# Mutating an antibody against a DUF4031 protein

The target is a DUF4031 domain-containing protein from Propionibacteriales.

Target sequence: MTVYVDDYRTEARVGHLTARWSHLMADSVAELVAFAGRLGLQPAWLQDKPGGVHFDVTDPTRTEAIRLGAVPIRCRSEEWRRVVDEARQQHSGPRRPRRYPVEPG

Starting antibody Fv, numbered sequentially along each chain: VH: EVQLVESGGDLVKPGGSLRLSCVASGFTFSDYAMSWVRQIPEKRLEWVATINTNGSNIYYVDAVKGRFTISRDNAKNTLYLQMNSLRAEDTAIYYCTRTVWPESLFDYWGQGTLVTVSS VL: EIVMTQTHKFMSTSVGDRVNITCKASQDVDNYLAWYQQKPGQAPKLLIYWADSLATGVPSRFSGSGSGTDFTFTISSLEPEDVAVYYCQQGYLFYTFGGGTKLEIK

Co-folded model of the target and the binder:
């Protein structure tokens, strides 16, 4: 139902690119992948990690995400904690059901 | 009805430049990513470049990086491909395509414009 | 780069027969697999998306199956208008196409 982008906006170098990065998350993996596709993010870039299923987005991509309807959330807020907890439950580790983006939106 | 009409294909010498244009109609152009896909003389299809709705994300196949520039003008419903330092292997029919999410594919194609790079 | 391989460049089949065209990916592409039909002098036309879903207006004799690395496109009963080249395309990491399979009537 809902896609969220946080305000982490922390500088890091990834390959040749130094940028400020934030996290795109959603109520489900299927919603996350569908929304990320609208931003031009590749399905292969999904971060399926114990810390929470997400895409990493640069500041320009974060701005476009908000324009397309992603809900901006503040890091360490109450809402952010709920969203991160849901993203952690989406992780497809050995003991978890697989819910990652291979399914049609 | 969705229509994509390419223009600008020509015969050029190696090292030359061309600018391809694609005029879109029948849909809200600014809501879609757009791509160029080329068809090489051996009938192979090769994705060339993609630009998202506002140009914040742009991707190229490795073979054209640094030589080709994809851009768009949403006010004119037009997609562009600037091709510099053209090589013989760039000879192909170039298709303008609409890119679709989350399917990750090209649902509408123009009829293509022929680029021939030959001495 | 993810390489898409269509082993058979040519296939010849009788009208009314079942046709199976295969496509293999060099790595797991999940269900991000599309099939296109291209007739001479025309642009490719989308037939199948997400490996097994029919695009709007595509006849039900066309179908797709598979996931991961091995995919099959099927025409249940070949019709004369199905003579064309068929391409697979992955969309998991950027976009790459198979080399195409040209389908001919015996």

Every structure and change in binding described here is a prediction, not a measurement.

## Step 1: Light-chain N31F and W50Y

Neither light-chain Asn31 in CDR-L1 nor Trp50 in CDR-L2 contacts the target consistently. Under N31F and W50Y, predicted binding is roughly preserved, and the starting design remains the current lead.

The antibody shifts, setting Phe31 against target Arg98 and Arg99, and Tyr50 against target Arg99 and Tyr100. These contacts may add little because the target's C-terminal tail is probably flexible.

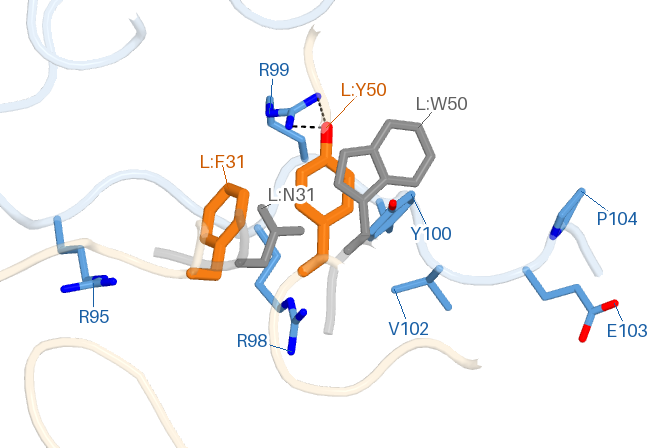
Light-chain N31F and W50Y near target Arg98, Arg99 and Tyr100, with old side chains gray, new ones orange and target residues blue. Dashes in these pictures mark polar contacts in a single prediction; the description keeps to bonds found in a majority of the models.

## Step 2: Heavy-chain P102F

Heavy-chain Pro102 in CDR-H3 rests on Ala34 in a target helix. With the current lead as the baseline, P102F sharply lowers predicted affinity and is dropped.

No reliable binding arrangement emerges. Proline probably shapes the loop and fits snugly against the helix, where phenylalanine may be too large.

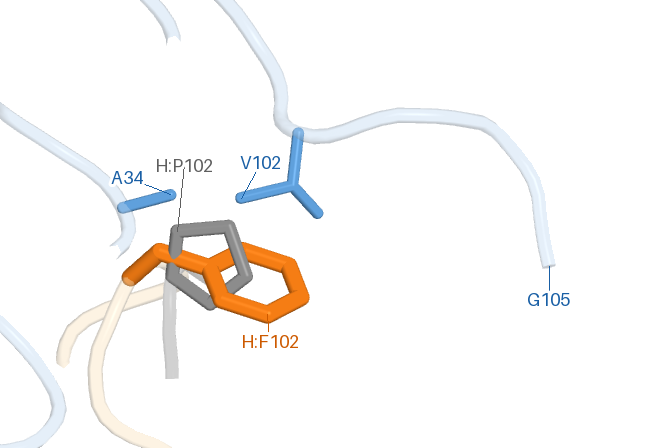
Heavy-chain P102F with target Ala34, Val102 and Gly105.

## Step 3: Light-chain Y32F and L93D

Light-chain Tyr32 in CDR-L1 lies against target Pro43, while Leu93 in CDR-L3 meets target Gln42, Ala44 and Trp45. Following Y32F and L93D, computed affinity decreases, so the lead stands.

The complex is too uncertain to show new contacts. Placing a charge on a largely nonpolar patch could be costly, though the missing tyrosine hydroxyl may also matter.

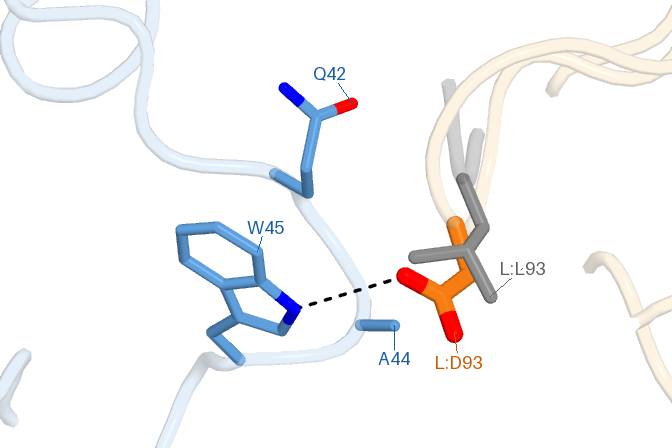
Light-chain L93D beside target Gln42, Ala44 and Trp45.

## Step 4: Light-chain N31K and S53N

Light-chain Asn31 and Ser53, the latter in CDR-L2, both lack a stable partner on the target. Predicted binding under N31K and S53N is improved, and this becomes the current lead.

Neither new residue holds a contact either, but the antibody repositions. Heavy-chain Ile58, Tyr59 and Tyr60 reach the target's tail at Pro104 and Gly105, while hydrogen bonds to the backbone of target Leu39 and Gly40 disappear. The benefit looks indirect and cannot be assigned to either mutation.

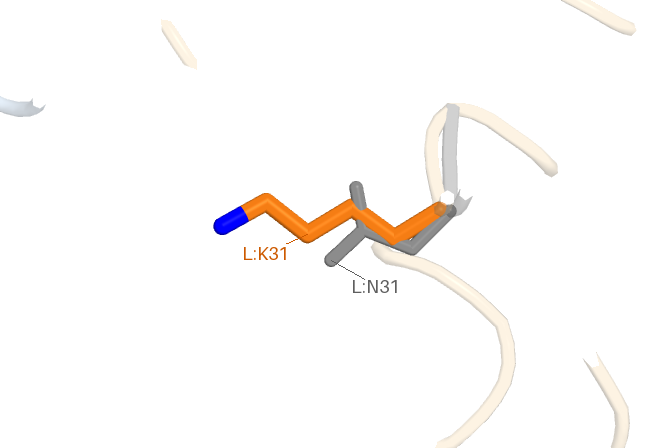
Light-chain N31K, with the old binder overlaid on the new pose and no target residue close enough to draw.

## Step 5: Heavy-chain P102D and light-chain Y32F

Heavy-chain Pro102 still touches target Ala34, and light-chain Tyr32 touches target Pro43. Relative to the current lead, P102D with Y32F greatly lowers expected affinity, and both are discarded.

The antibody cannot be placed with confidence. Aspartate sacrifices proline's rigidity and nonpolar surface, a plausible cause given step 2, although Y32F may contribute.

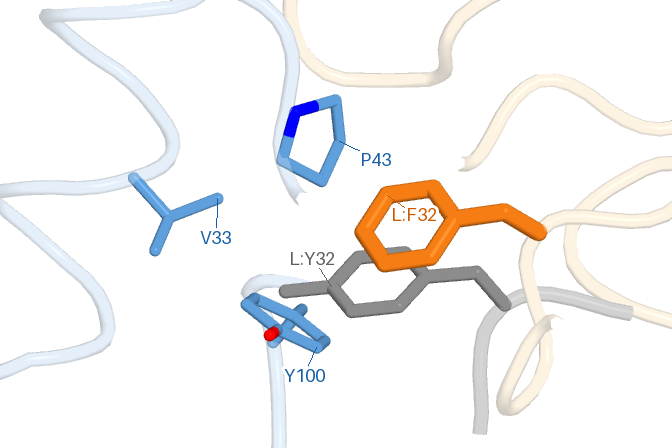
Light-chain Y32F with target Val33, Pro43 and Tyr100.

## Step 6: Heavy-chain W101Q and light-chain F94H

Heavy-chain Trp101 in CDR-H3 covers target Gly37. Light-chain Phe94 in CDR-L3 contacts target Gln42, Trp45 and Val102, and its backbone hydrogen-bonds to Gln42. Following W101Q and F94H, modelled affinity decreases steeply, leaving the lead unchanged.

No dependable structure results. Both mutations replace hydrophobic rings with more polar groups, which probably weakens packing.

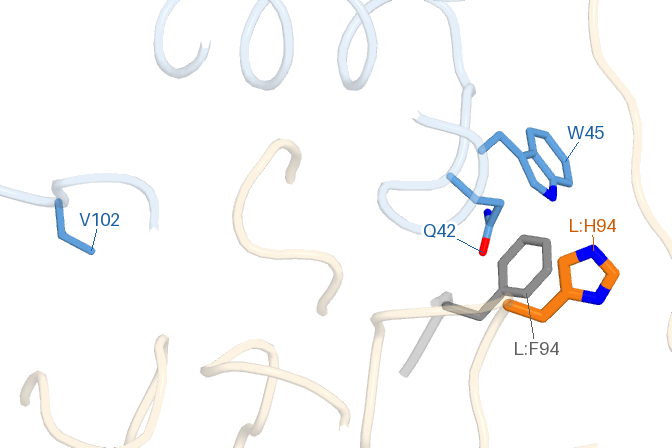
Light-chain F94H beside target Gln42, Trp45 and Val102.

## Step 7: Heavy-chain W101F and light-chain F94R

The same residues change again: heavy-chain Trp101 over target Gly37, and light-chain Phe94 by target Gln42 and Trp45. Under W101F and F94R, predicted binding is impaired, and neither is kept.

Phe101 touches target Ala34 and Gly37. Arg94 retains the backbone hydrogen bond and forms a salt bridge with target Glu103, but gives up the ring's packing. The pose also shifts, releasing the heavy chain from the target's tail. The salt bridge apparently cannot cover these losses.

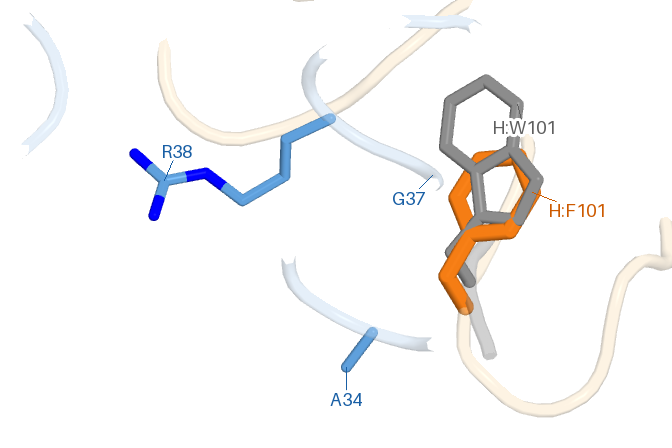
Heavy-chain W101F against target Ala34, Gly37 and Arg38.

## Step 8: Heavy-chain S104N

Heavy-chain Ser104 in CDR-H3 only grazes target Pro43. Against the current lead, S104N raises predicted affinity and is carried forward.

Asn104 makes similarly little contact. Elsewhere, heavy-chain Tyr59 regains its hydrogen bond to the backbone of target Gly40, and heavy-chain Trp101 reaches target Leu39. Light-chain Gln27 and Asp28 let go of target Arg99 and Arg96. Asparagine may help by subtly reseating the loop.

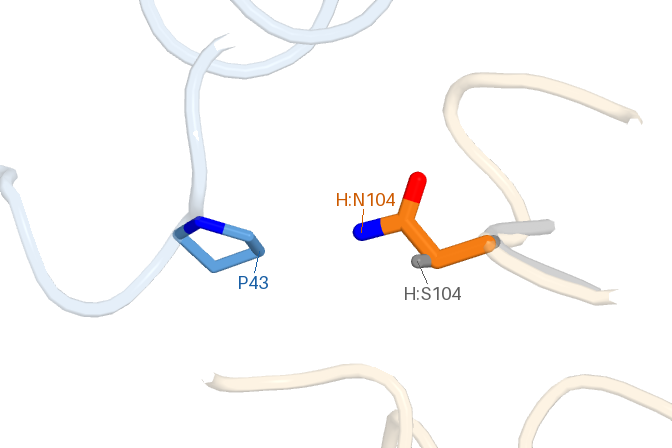
Heavy-chain S104N near target Pro43, with the old binder overlaid on the new pose.

## Step 9: Heavy-chain N104D

The new heavy-chain Asn104 sits at the edge of target Pro43. Following N104D, computed affinity decreases sharply, so asparagine stays.

The variant has no convincing bound arrangement. Since the two side chains are nearly the same size, the likely problem is aspartate's negative charge or the loss of a hydrogen-bond donor, which both serine and asparagine provide.

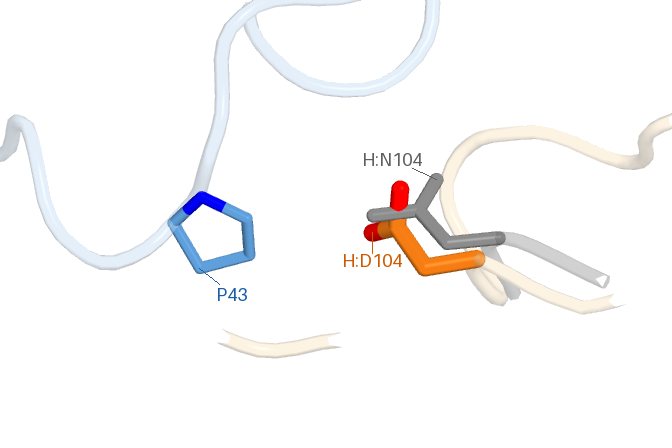
Heavy-chain N104D near target Pro43.

## Step 10: Heavy-chain T99F and W101T

In CDR-H3, heavy-chain Thr99 has no persistent target contact, while Trp101 spreads across target Gly37, Arg38, Leu39 and Gly40. Predicted binding under T99F and W101T is greatly improved, giving a new lead.

Phe99 also lacks a lasting contact, and Thr101 touches only Gly37. However, heavy-chain Pro102 now reaches target Val33, and light-chain Tyr95 hydrogen-bonds to target Gln42, although heavy-chain Asn57 loses its bond to target Leu39. The smaller threonine may let neighbours settle closer while phenylalanine supports the loop, but their effects cannot be separated.

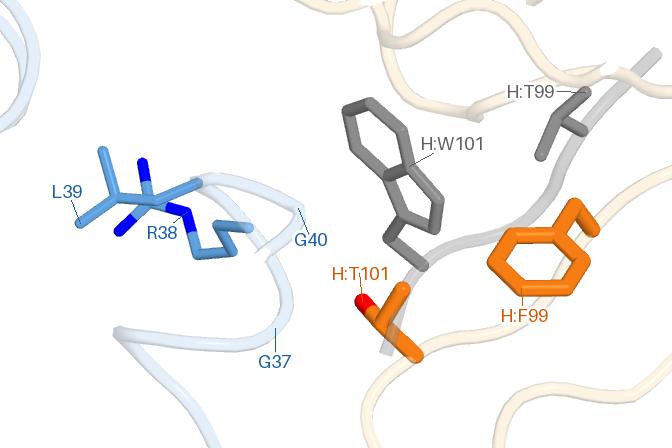
Heavy-chain T99F and W101T with target Gly37, Arg38, Leu39 and Gly40.

## Step 11: Light-chain G91I and Y92L

In CDR-L3, light-chain Gly91 brushes target Gln42 and Pro43. Its neighbour Tyr92 lies over target Pro43 and Ala44, with a backbone-to-backbone hydrogen bond to Ala44. Compared with the current lead, G91I with Y92L strongly lowers modelled affinity and is set aside.

Leu92 keeps those contacts, but the antibody moves. Its heavy chain gains contacts with target Arg38 and Arg67 while losing others with Gly37 and Gly40. Bulk in place of glycine, loss of the aromatic ring, or both may unseat the interface.

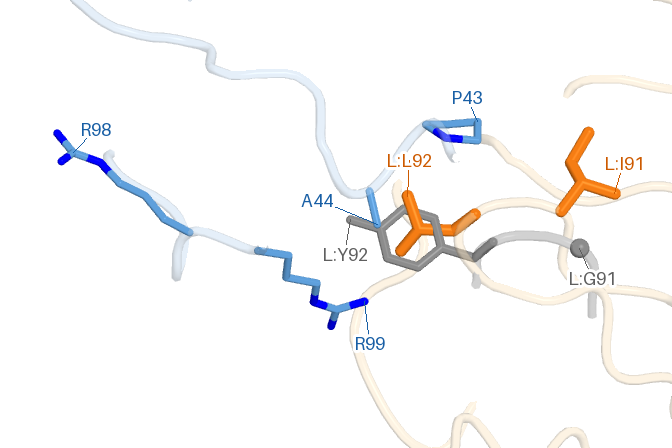
Light-chain G91I and Y92L with target Pro43, Ala44, Arg98 and Arg99.

## Step 12: Heavy-chain T101E and light-chain Y92H

Heavy-chain Thr101 meets target Gly37, and light-chain Tyr92 covers target Pro43 and Ala44. Under T101E and Y92H, expected binding is severely impaired, and the lead holds.

Both replacements keep their partners, while heavy-chain Pro102 loses target Val33 and heavy-chain Asn57 regains its bond to target Leu39. These small changes hardly explain so large a drop. Partly burying glutamate's charge is one possible cost.

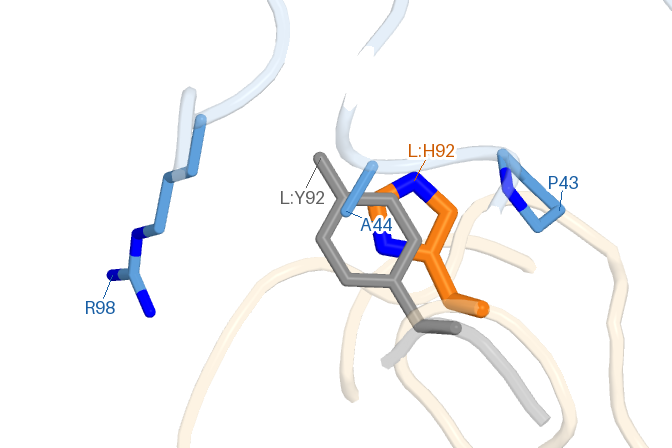
Light-chain Y92H beside target Pro43, Ala44 and Arg98.

## Step 13: Light-chain K31N and L93D

Light-chain Lys31 has no regular target partner, whereas Leu93 contacts target Gln42 and Ala44. Following the reversion K31N together with L93D, predicted affinity decreases, so Lys31 and Leu93 remain.

In a shifted pose, Asp93 keeps Ala44 and forms a salt bridge with target Arg99, but loses Gln42. As in step 3, leucine seems better suited here, though neither step tests L93D alone.

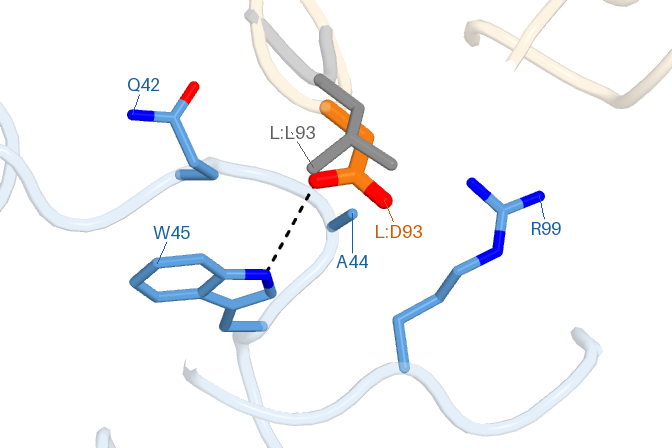
Light-chain L93D with target Gln42, Ala44, Trp45 and Arg99.

## Step 14: Heavy-chain P102L and light-chain F94P

Heavy-chain Pro102 nestles against target Val33 and Ala34. Light-chain Phe94 lies against target Gln42 and Trp45, with its backbone bonded to Gln42. With the current lead as the baseline, P102L and F94P lower computed affinity substantially and are rejected.

The binding geometry is unresolved. Exchanging prolines could distort both loops, and Pro94 has neither an aromatic ring nor a backbone NH for hydrogen bonding.

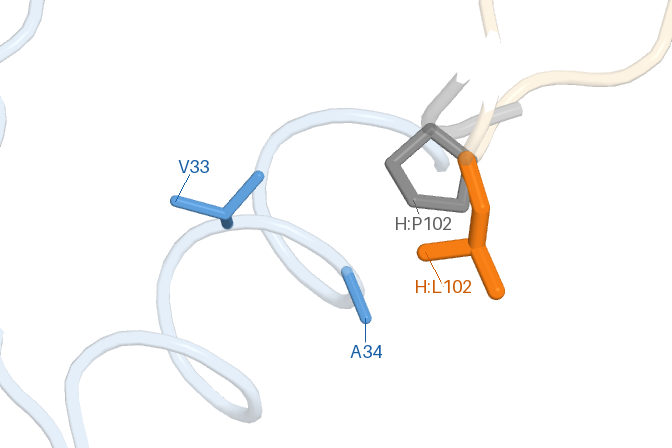
Heavy-chain P102L near target Val33 and Ala34, with the variant overlaid on the earlier design's pose.

## Step 15: Heavy-chain N54Q and light-chain Y95T

Heavy-chain Asn54 in CDR-H2 skims target Glu64 and Arg67, while light-chain Tyr95 in CDR-L3 leans on target Gln42 and hydrogen-bonds to it. Following N54Q and Y95T, modelled affinity decreases, and the lead is retained.

The pose shifts, Gln54 only grazes Arg67, and Thr95 makes no lasting contact. Threonine is probably too short to reach Gln42, though N54Q may share responsibility.

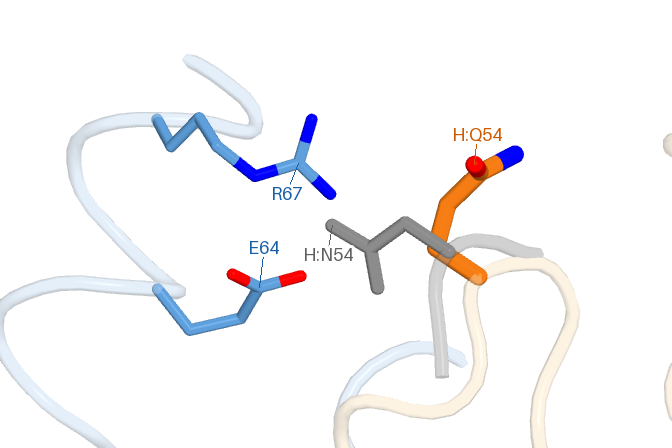
Heavy-chain N54Q near target Glu64 and Arg67.

## The final design and what this target wants

The best design is the lead from step 10, with far better predicted binding than the start and a confidently modelled interface. It carries light-chain N31K and S53N, plus heavy-chain T99F, W101T and S104N.

Final sequence: VH: EVQLVESGGDLVKPGGSLRLSCVASGFTFSDYAMSWVRQIPEKRLEWVATINTNGSNIYYVDAVKGRFTISRDNAKNTLYLQMNSLRAEDTAIYYCTRFVTPENLFDYWGQGTLVTVSS VL: EIVMTQTHKFMSTSVGDRVNITCKASQDVDKYLAWYQQKPGQAPKLLIYWADNLATGVPSRFSGSGSGTDFTFTISSLEPEDVAVYYCQQGYLFYTFGGGTKLEIK

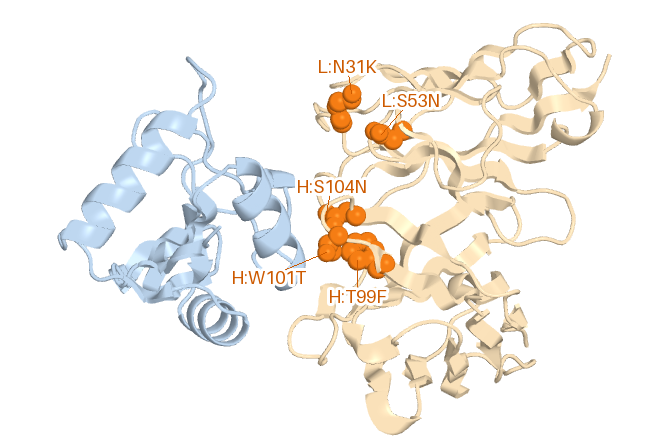
The final complex, with the target pale blue, the binder pale orange and side chains that differ from the start as orange spheres.

The predictions favor aromatic and nonpolar light-chain residues around the target's Gln42 to Trp45 stretch: Tyr32 and Tyr92 on Pro43, Leu93 on Ala44, and Phe94 on Trp45. Hydrogen bonds secure this patch, linking the light-chain Tyr92 backbone to target Ala44, and light-chain Tyr95 and the Phe94 backbone to target Gln42.

On the heavy chain, they favor a compact Pro102 against target Val33 and Ala34, a small, neutral Thr101 over target Gly37 when paired with Phe99, and an uncharged asparagine at 104. Heavy-chain Tyr59 contacts target Gly40 and Trp45, and heavy-chain Ser56 hydrogen-bonds to target Glu64, though neither position is varied here.

The clearest things to avoid are phenylalanine at heavy-chain 102 and aspartate at heavy-chain 104. Paired mutations also argue against other replacements for Pro102, bulk at light-chain Gly91, and charges at heavy-chain 101 or light-chain 93 and 94. New salt bridges to the target's tail bring no net predicted gain in designs that give up packing on the central patch.